# Substitutions in a minibinder against a Hamadaea STAS domain protein

The starting design was an 86-residue helical minibinder directed at a STAS domain-containing protein from Hamadaea. Nothing was tested experimentally: all structures and binding outcomes were computed.

Target sequence: MTPSDFEAWSVAGPDGEVTVFLRGELDLSAGGRARQALLGAITRGGGHLIVDVSNLAFIDATGVRDLMTAQLAAEAAGQPMRVIGAQGIVATVLRLLQFVDDADASSVPPQPPARRRGSS

Starting design: SSIQRRNIRKARKLLKRIGASEELFEILDRIEKNLGSSEEVIKYALAGIILAAGFESDPELFEDPAFAKRISKAAEKAGKHLDKLQ

Folding the sequences together gives this model.
């Protein structure tokens, strides 16, 4: 079994904000871990949901569905969801699906205090 | 261009994994032959292949009409970029 290098983790921020980081390739081999992390962040937060995909190298339709499902769940919870940091092919896919605004594609928030932790 | 070759390798790996139709492999080969074209055109065409593979591999992922419609519309837009190749 080729190990998926896919990782998803979250960091709580101020005012109920939660940032979910997605790293690697978001496809079938991610095994639902993106969906689990995103939905978990929605149930814990009360503010903005930030999905940082700056370290995401690839996405397929399964990964797109995970993001769309999270978007609907966040909307139902009254929590704004924003996807940030998309690059390369991921940015193109997400722009096609209107997760990323064309006008803001070159605007990136100040460096997020993101740290990758493989285990707890 | 090395970035686009990497993207093509990833897309080909995806198509192999799902047992994609010969049509999708032929489209991917066409994109690869045209790597000297606009990077924007290549990126959108590749994104279209990625989305089309989803429709082929697991139709149940698109049972919700809102998801299917949004993804299908995106793939159609990407297909227009493919038409600019050759």
């Amino acid at each position: 079994m080729t190990p998926s290098d896919f990782e998803a983790w979250s960091v709580a921020g101020p005012d109920g904000e939660v940032t979910v980081f997605l790293r690697g390739e978001l496809d079938l081999s991610a095994g639902g871990r993106a969906r689990q992390a995103l939905l978990g962040a929605i149930t814990r937060g009360g503010g903005h949901l930030i999905v940082d995909v700056s370290n995401l190298a690839f996405i397929d339709a399964t990964g797109v569905r995970d993001l769309m499902t999270a978007q609907l769940a966040a909307e139902a919870a009254g929590q704004p969801m924003r996807v940030i940091g998309a690059q390369g092919i991921v940015a193109t896919v997400l722009r096609l699906l209107q997760f990323v605004d064309d006008a803001d594609a070159s605007s990136v928030p100040p460096q997020p205090p993101a740290r990758r932790r493989g285990s707890s | 261009s090395s970035i686009q070759r990497r993207n093509i390798r990833k897309a080909r790996k995806l198509l192999k994994r799902i047992g994609a139709s010969e049509e999708l492999f032929e489209i991917l080969d066409r994109i690869e032959k045209n790597l000297g074209s606009s990077e924007e055109v290549i990126k959108y065409a590749l994104a279209g292949i990625i989305l089309a593979a989803g429709f082929e591999s697991d139709p149940e992922l698109f049972e919700d009409p809102a998801f299917a419609k949004r993804i299908s519309k995106a793939a159609e837009k990407a297909g227009k970029h493919l038409d600019k190749l050759q």

Binder helix 1 lay along the target's Glu25, Phe58 and Asp60, with binder Lys10 forming a salt bridge to Glu25. Helix 3 covered the target's Ile89, Thr92, Val93 and Leu96. Helix 4, the following loop and helix 5 met the target's Arg65, Met68, Gln71, Leu72, Leu96 and Leu97.

## Trial 1. p.Leu51Gln/p.Glu60Ser

The modeled complex suggested that p.Leu51Gln/p.Glu60Ser greatly loosened binding relative to the starting design, which was retained. Binder Leu51 had grazed the target's Val64, Val93 and Leu97, and binder Glu60 its Arg65. The variant could not be placed reliably. A polar amide may suit that hydrophobic patch poorly, but neither substitution was isolated.

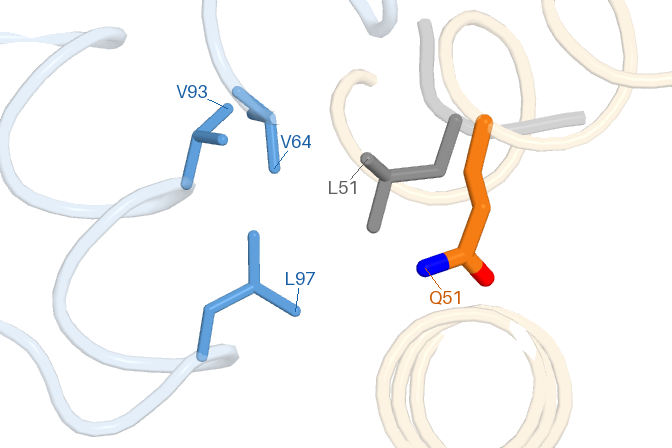
Binder p.Leu51Gln, overlaid on the earlier pose, near target Val64, Val93 and Leu97, with the old side chain gray, the new one orange and target residues blue. Each close-up shows one of several predicted models, with close polar atoms joined by dashes; a bond that most other predictions lack is treated as absent in the text.

## Trial 2. p.Tyr44Ile/p.Leu61Ala

The pair p.Tyr44Ile/p.Leu61Ala was predicted to destabilize the complex and was dropped. Binder Tyr44 had rested on target Thr92 and Leu96, whereas isoleucine reached only Leu96. Shortening binder Leu61 to alanine left little contact with target Arg65. Reduced surface coverage at either site could explain the decline.

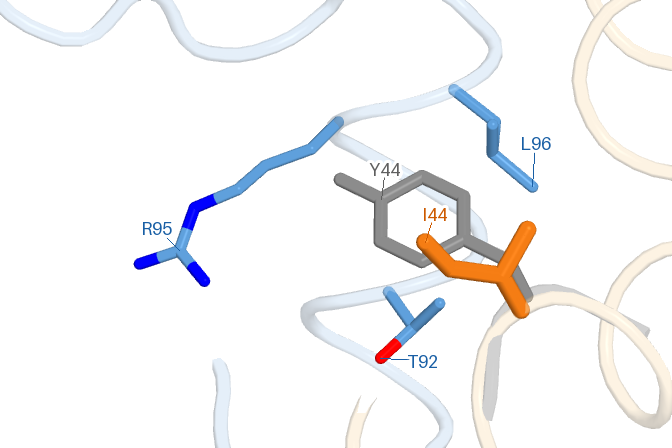
Binder p.Tyr44Ile with target Thr92, Arg95 and Leu96.

## Trial 3. p.Tyr44Leu/p.Ala47Arg

With p.Tyr44Leu/p.Ala47Arg, the modeled interaction was severely undermined, and the pair was discarded. No dependable binding arrangement emerged. Binder Ala47 had sat against target Thr92 and Val93, where a long, charged arginine probably lacked room, although removing the neighboring Tyr44 ring may also have contributed.

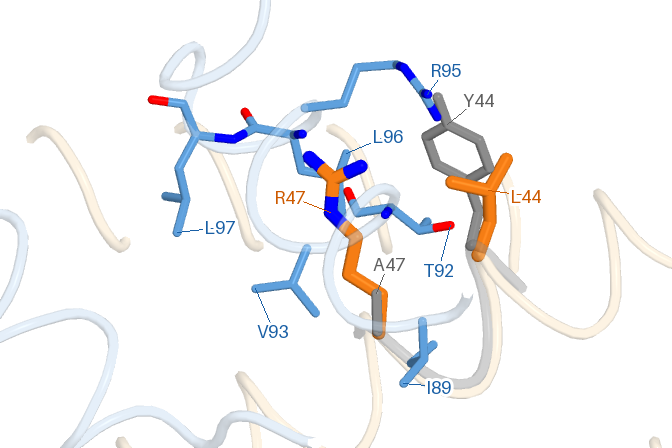
Binder p.Tyr44Leu/p.Ala47Arg, overlaid on the earlier pose, near target Thr92, Val93 and Leu96.

## Trial 4. p.Lys10Arg/p.Arg70Thr

Once p.Lys10Arg/p.Arg70Thr was in the sequence, predicted affinity was essentially unchanged, so the starting design stayed. Binder Arg10 kept lysine's contacts with target Glu25 and Phe58. Binder Thr70 lost arginine's hydrogen bonds to target Gln71 and the Leu97 backbone, but lay against Met68 and Leu97. Those bonds were apparently dispensable or compensated.

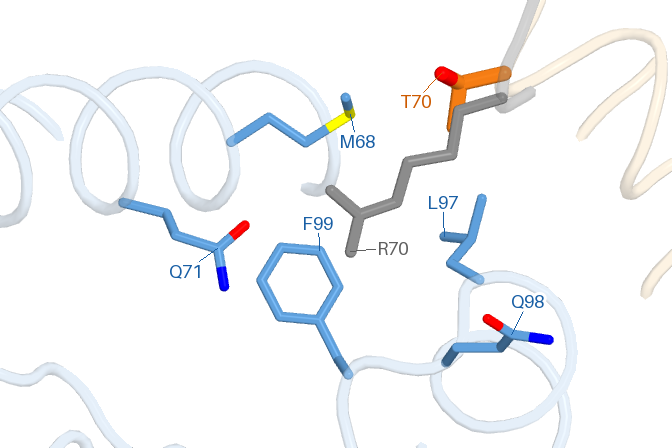
Binder p.Arg70Thr with target Met68, Gln71 and Leu97.

## Trial 5. p.Lys10Glu/p.Ala78Tyr

Modeling indicated that p.Lys10Glu/p.Ala78Tyr loosened binding markedly, and it was rejected. Glutamate at binder position 10 still touched target Phe58, but replaced the salt bridge to Glu25 with two nearby negative charges. Binder Tyr78 found no lasting partner, whereas alanine had brushed target Leu96. Repulsion was a plausible cause, though not separable from the tyrosine's effect.

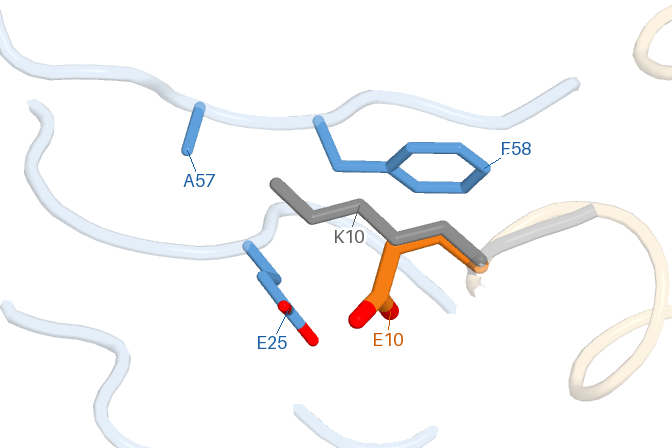
Binder p.Lys10Glu with target Glu25, Ala57 and Phe58.

## Trial 6. p.Leu46Tyr

The substitution p.Leu46Tyr destabilized the computed complex and was not kept. Binder Leu46 had only skimmed target Ile89, while tyrosine pressed against both Phe58 and Ile89. However, binder Asn7 lost Ile89 and binder Ile50 lost Phe58, suggesting that the ring displaced existing contacts.

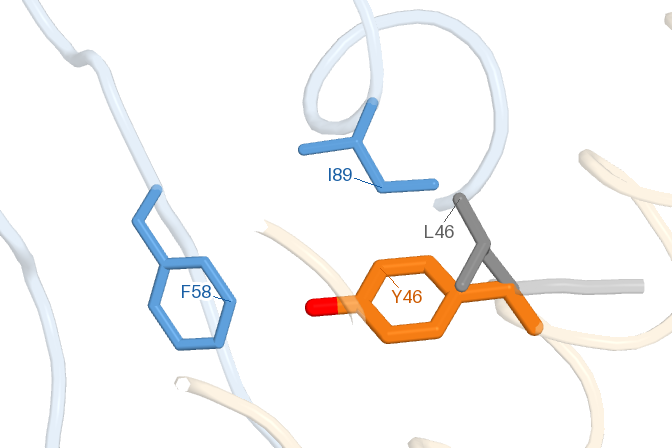
Binder p.Leu46Tyr with target Phe58 and Ile89.

## Trial 7. p.Ile50Met

Due to p.Ile50Met, the predicted interaction was undermined, so isoleucine remained. Binder Ile50 had spanned target Phe58, Asp60 and Ile89, whereas methionine retained only Phe58. The compact, branched side chain probably filled this site better than a flexible, linear one.

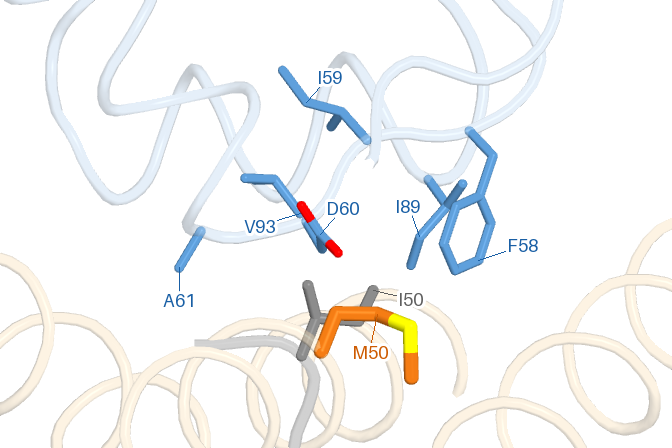
Binder p.Ile50Met with target Phe58, Asp60 and Ile89.

## Trial 8. p.Lys13Arg

With p.Lys13Arg in place, predicted affinity was higher, and this variant became the best design so far. Binder Lys13 had made no persistent target contact, but arginine formed a salt bridge with target Glu25. Because the charge was unchanged, the gain likely came from the reach and hydrogen-bonding geometry of the guanidinium group.

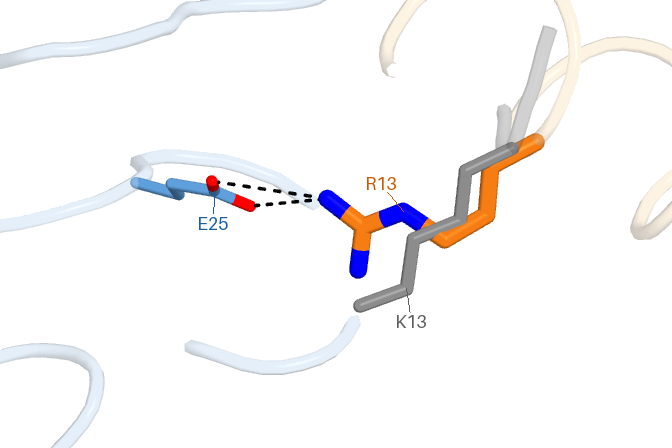
Binder p.Lys13Arg with target Glu25.

## Trial 9. p.Gly54Leu

The model suggested that p.Gly54Leu did not appreciably change binding versus the best design so far, and it was not adopted. Binder Gly54 had scarcely reached target Ala61, while leucine settled against Ala61 and Val64. Salt bridges from binder Arg17 to target Asp27 and binder Glu60 to target Arg65 disappeared, so gains and losses may have balanced.

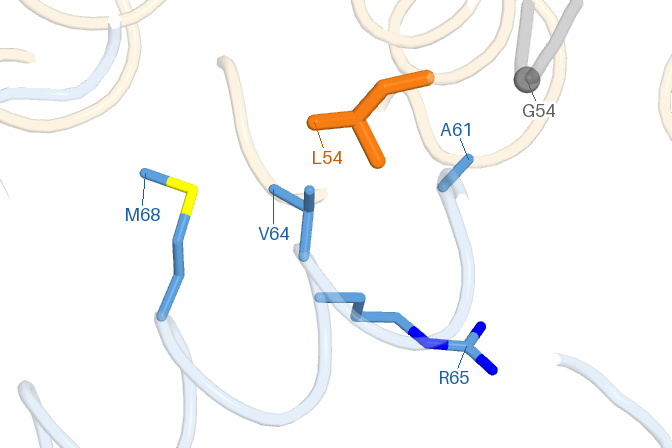
Binder p.Gly54Leu with target Ala61, Val64 and Arg65.

## Trial 10. p.Lys10Glu/p.Arg13Glu

The pair p.Lys10Glu/p.Arg13Glu was computed to destabilize the complex and was set aside. Both binder positions lost their salt bridges to target Glu25. Binder Glu10 put a like charge beside it, and Glu13 had no stable contact. This supported a preference for positive charge opposite Glu25.

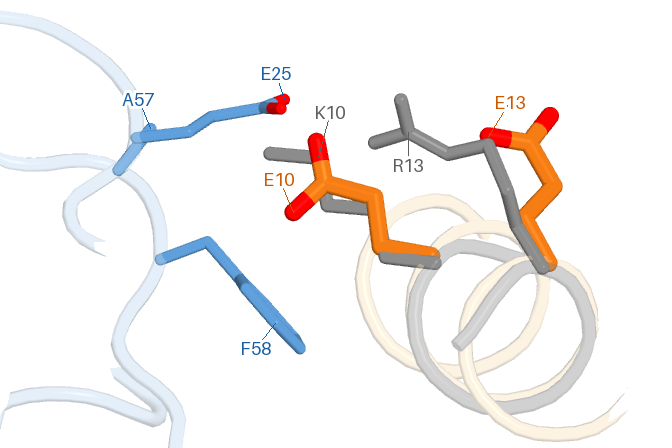
Binder p.Lys10Glu/p.Arg13Glu with target Glu25, Ala57 and Phe58.

## Trial 11. p.Glu60Asp/p.Ala74Val

Owing to p.Glu60Asp/p.Ala74Val, the modeled interaction was strongly undermined, and neither substitution was retained. The shorter aspartate at binder position 60 lost the salt bridge to target Arg65. Binder Val74 contacted target Leu96 and Leu97, as alanine had, but its extra bulk may have crowded them. Their separate effects were unresolved.

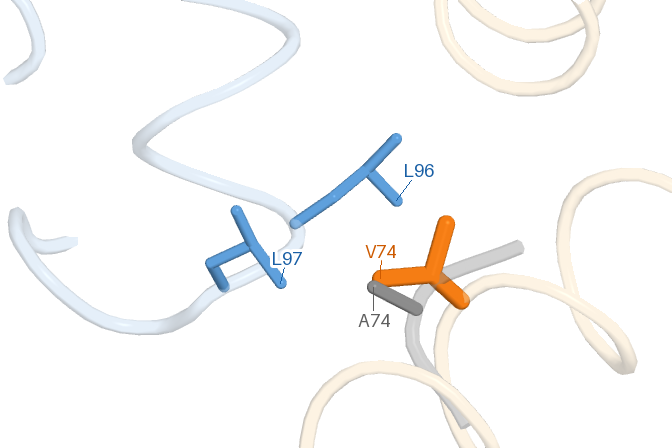
Binder p.Ala74Val with target Leu96 and Leu97.

## Trial 12. p.Arg17Ala/p.Leu46Phe

After p.Arg17Ala/p.Leu46Phe, expected affinity was much lower, and the pair was dropped. Binder Ala17 gave up arginine's salt bridge to target Asp27, which binder Lys10 took over. Binder Phe46 sat more firmly on target Ile89 than leucine had. A ring at position 46 was again suspect, although these contacts did not explain so large a loss.

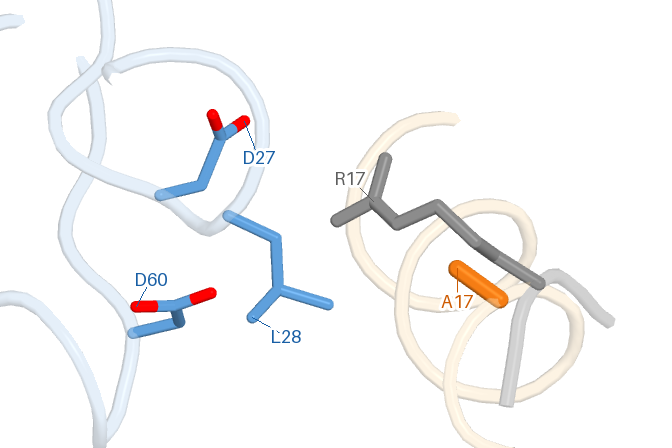
Binder p.Arg17Ala with target Asp27, Leu28 and Asp60.

## Trial 13. p.Leu46Tyr/p.Glu60Ile

The modeled complex suggested that p.Leu46Tyr/p.Glu60Ile loosened binding sharply, so the best design so far stood. Binder Tyr46 only grazed target Ile89 this time, and binder Ile60 could not maintain the salt bridge to target Arg65. The tyrosine had already been unfavorable alone, and the isoleucine may have added to that cost.

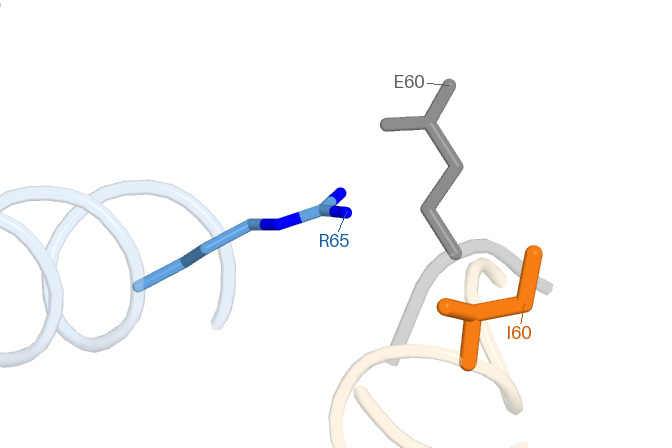
Binder p.Glu60Ile with target Arg65.

## Trial 14. p.Arg17Asn/p.Arg70Tyr

The predicted outcome of p.Arg17Asn/p.Arg70Tyr was a less stable complex, and it was rejected. Binder Asn17 no longer reached target Asp27. Binder Tyr70 lay on target Met68 and Leu97 but lost arginine's hydrogen bonds and its contact with Phe99. Since threonine had shed the same bonds without net penalty in trial 4, their loss was an insufficient explanation.

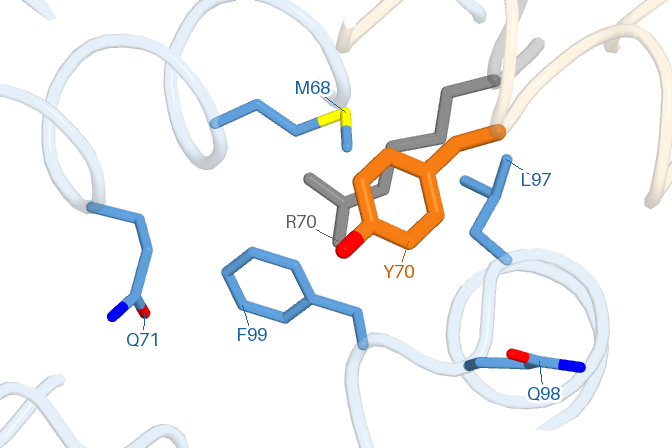
Binder p.Arg70Tyr with target Met68, Gln71, Leu97 and Phe99.

## Trial 15. p.Lys10Arg/p.Tyr44His

Due to p.Lys10Arg/p.Tyr44His, the computed interaction was reinforced, giving a new best design so far. Binder Arg10 preserved the contacts with target Glu25 and Phe58, and the smaller ring of binder His44 still covered target Thr92 and Leu96. Elsewhere, binder Glu60 gained a salt bridge to target Arg35. The unchanged local contacts did not reveal which substitution helped.

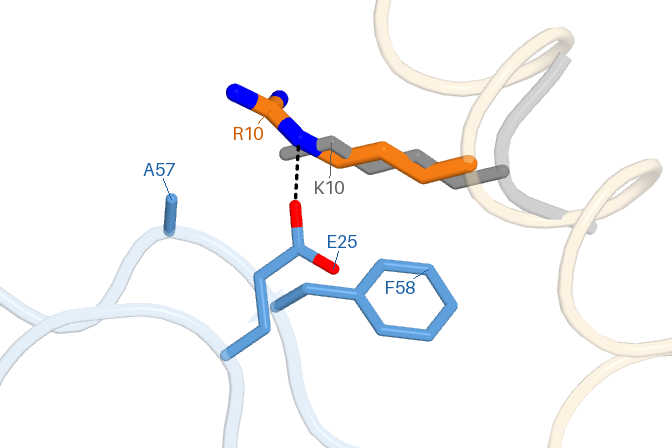
Binder p.Lys10Arg with target Glu25, Ala57 and Phe58.

## Trial 16. p.Lys43Asn/p.Leu61Phe

Once p.Lys43Asn/p.Leu61Phe was introduced, predicted affinity was higher, and both substitutions were carried forward. Binder Asn43 added target Ile89 to lysine's contact with Thr92. Binder Phe61 extended beyond target Arg65 to Met68 and Thr69, while neighboring Phe62 gained target Ala61 and Val64. This broader packing apparently outweighed the loss of binder Glu60's salt bridges, though neither substitution could be credited alone.

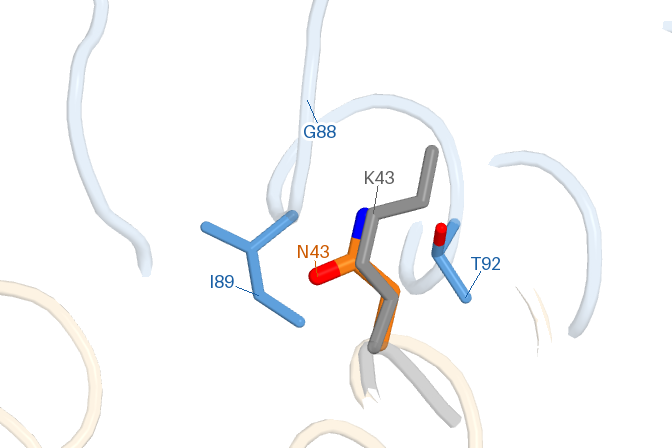
Binder p.Lys43Asn with target Gly88, Ile89 and Thr92.

## Trial 17. p.Arg17Glu

Modeling suggested that p.Arg17Glu left binding about the same, and it was not adopted. Binder Arg17 had formed salt bridges with target Asp27 and Asp60 and leaned on Leu28, whereas glutamate merely brushed Leu28. The contacts did not explain this tolerance, but it cast doubt on Arg17 removal as the cause of the declines in trials 12 and 14.

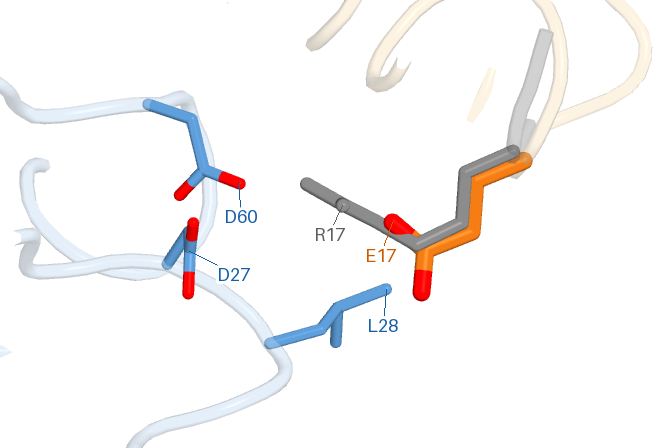
Binder p.Arg17Glu with target Asp27, Leu28 and Asp60.

## Final design and target preferences

The overall best design came from trial 16 and carried p.Lys10Arg/p.Lys13Arg/p.Lys43Asn/p.Tyr44His/p.Leu61Phe. It was predicted to bind far better than the starting design, with a confidently modeled interface.

Final design: SSIQRRNIRRARRLLKRIGASEELFEILDRIEKNLGSSEEVINHALAGIILAAGFESDPEFFEDPAFAKRISKAAEKAGKHLDKLQ

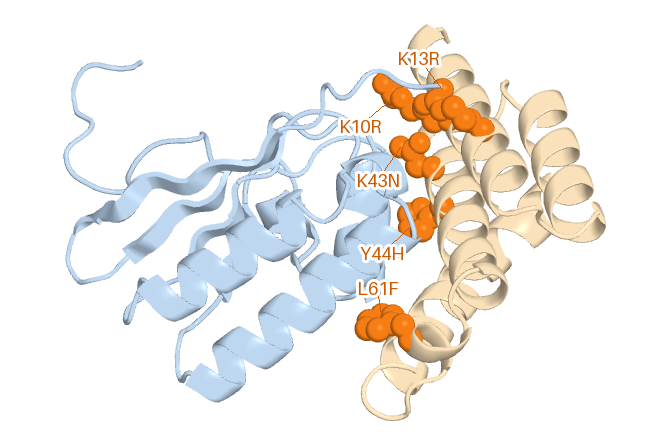
The final complex, with the target pale blue, the binder pale orange and side chains differing from the start as orange spheres.

The predictions favored positive charge opposite target Glu25, from binder positions 10 and 13, with arginine at 13 the only isolated improvement. Salt bridges from binder Arg17 appeared dispensable.

Along the target surface from Phe58 to Leu97, they favored close-fitting side chains: branched isoleucine at binder position 50 and, on evidence from paired substitutions, leucine at 51 and alanine at 47 and 74. Asparagine at 43, histidine at 44 and phenylalanine at 61 each belonged to a favorable pair, the phenylalanine covering target Arg65, Met68 and Thr69.

They argued against acidic residues facing target Glu25, aromatic rings at binder position 46 and methionine at 50. Replacing binder Glu60 also accompanied large predicted losses, but was never tried alone, and the final design did without its salt bridges.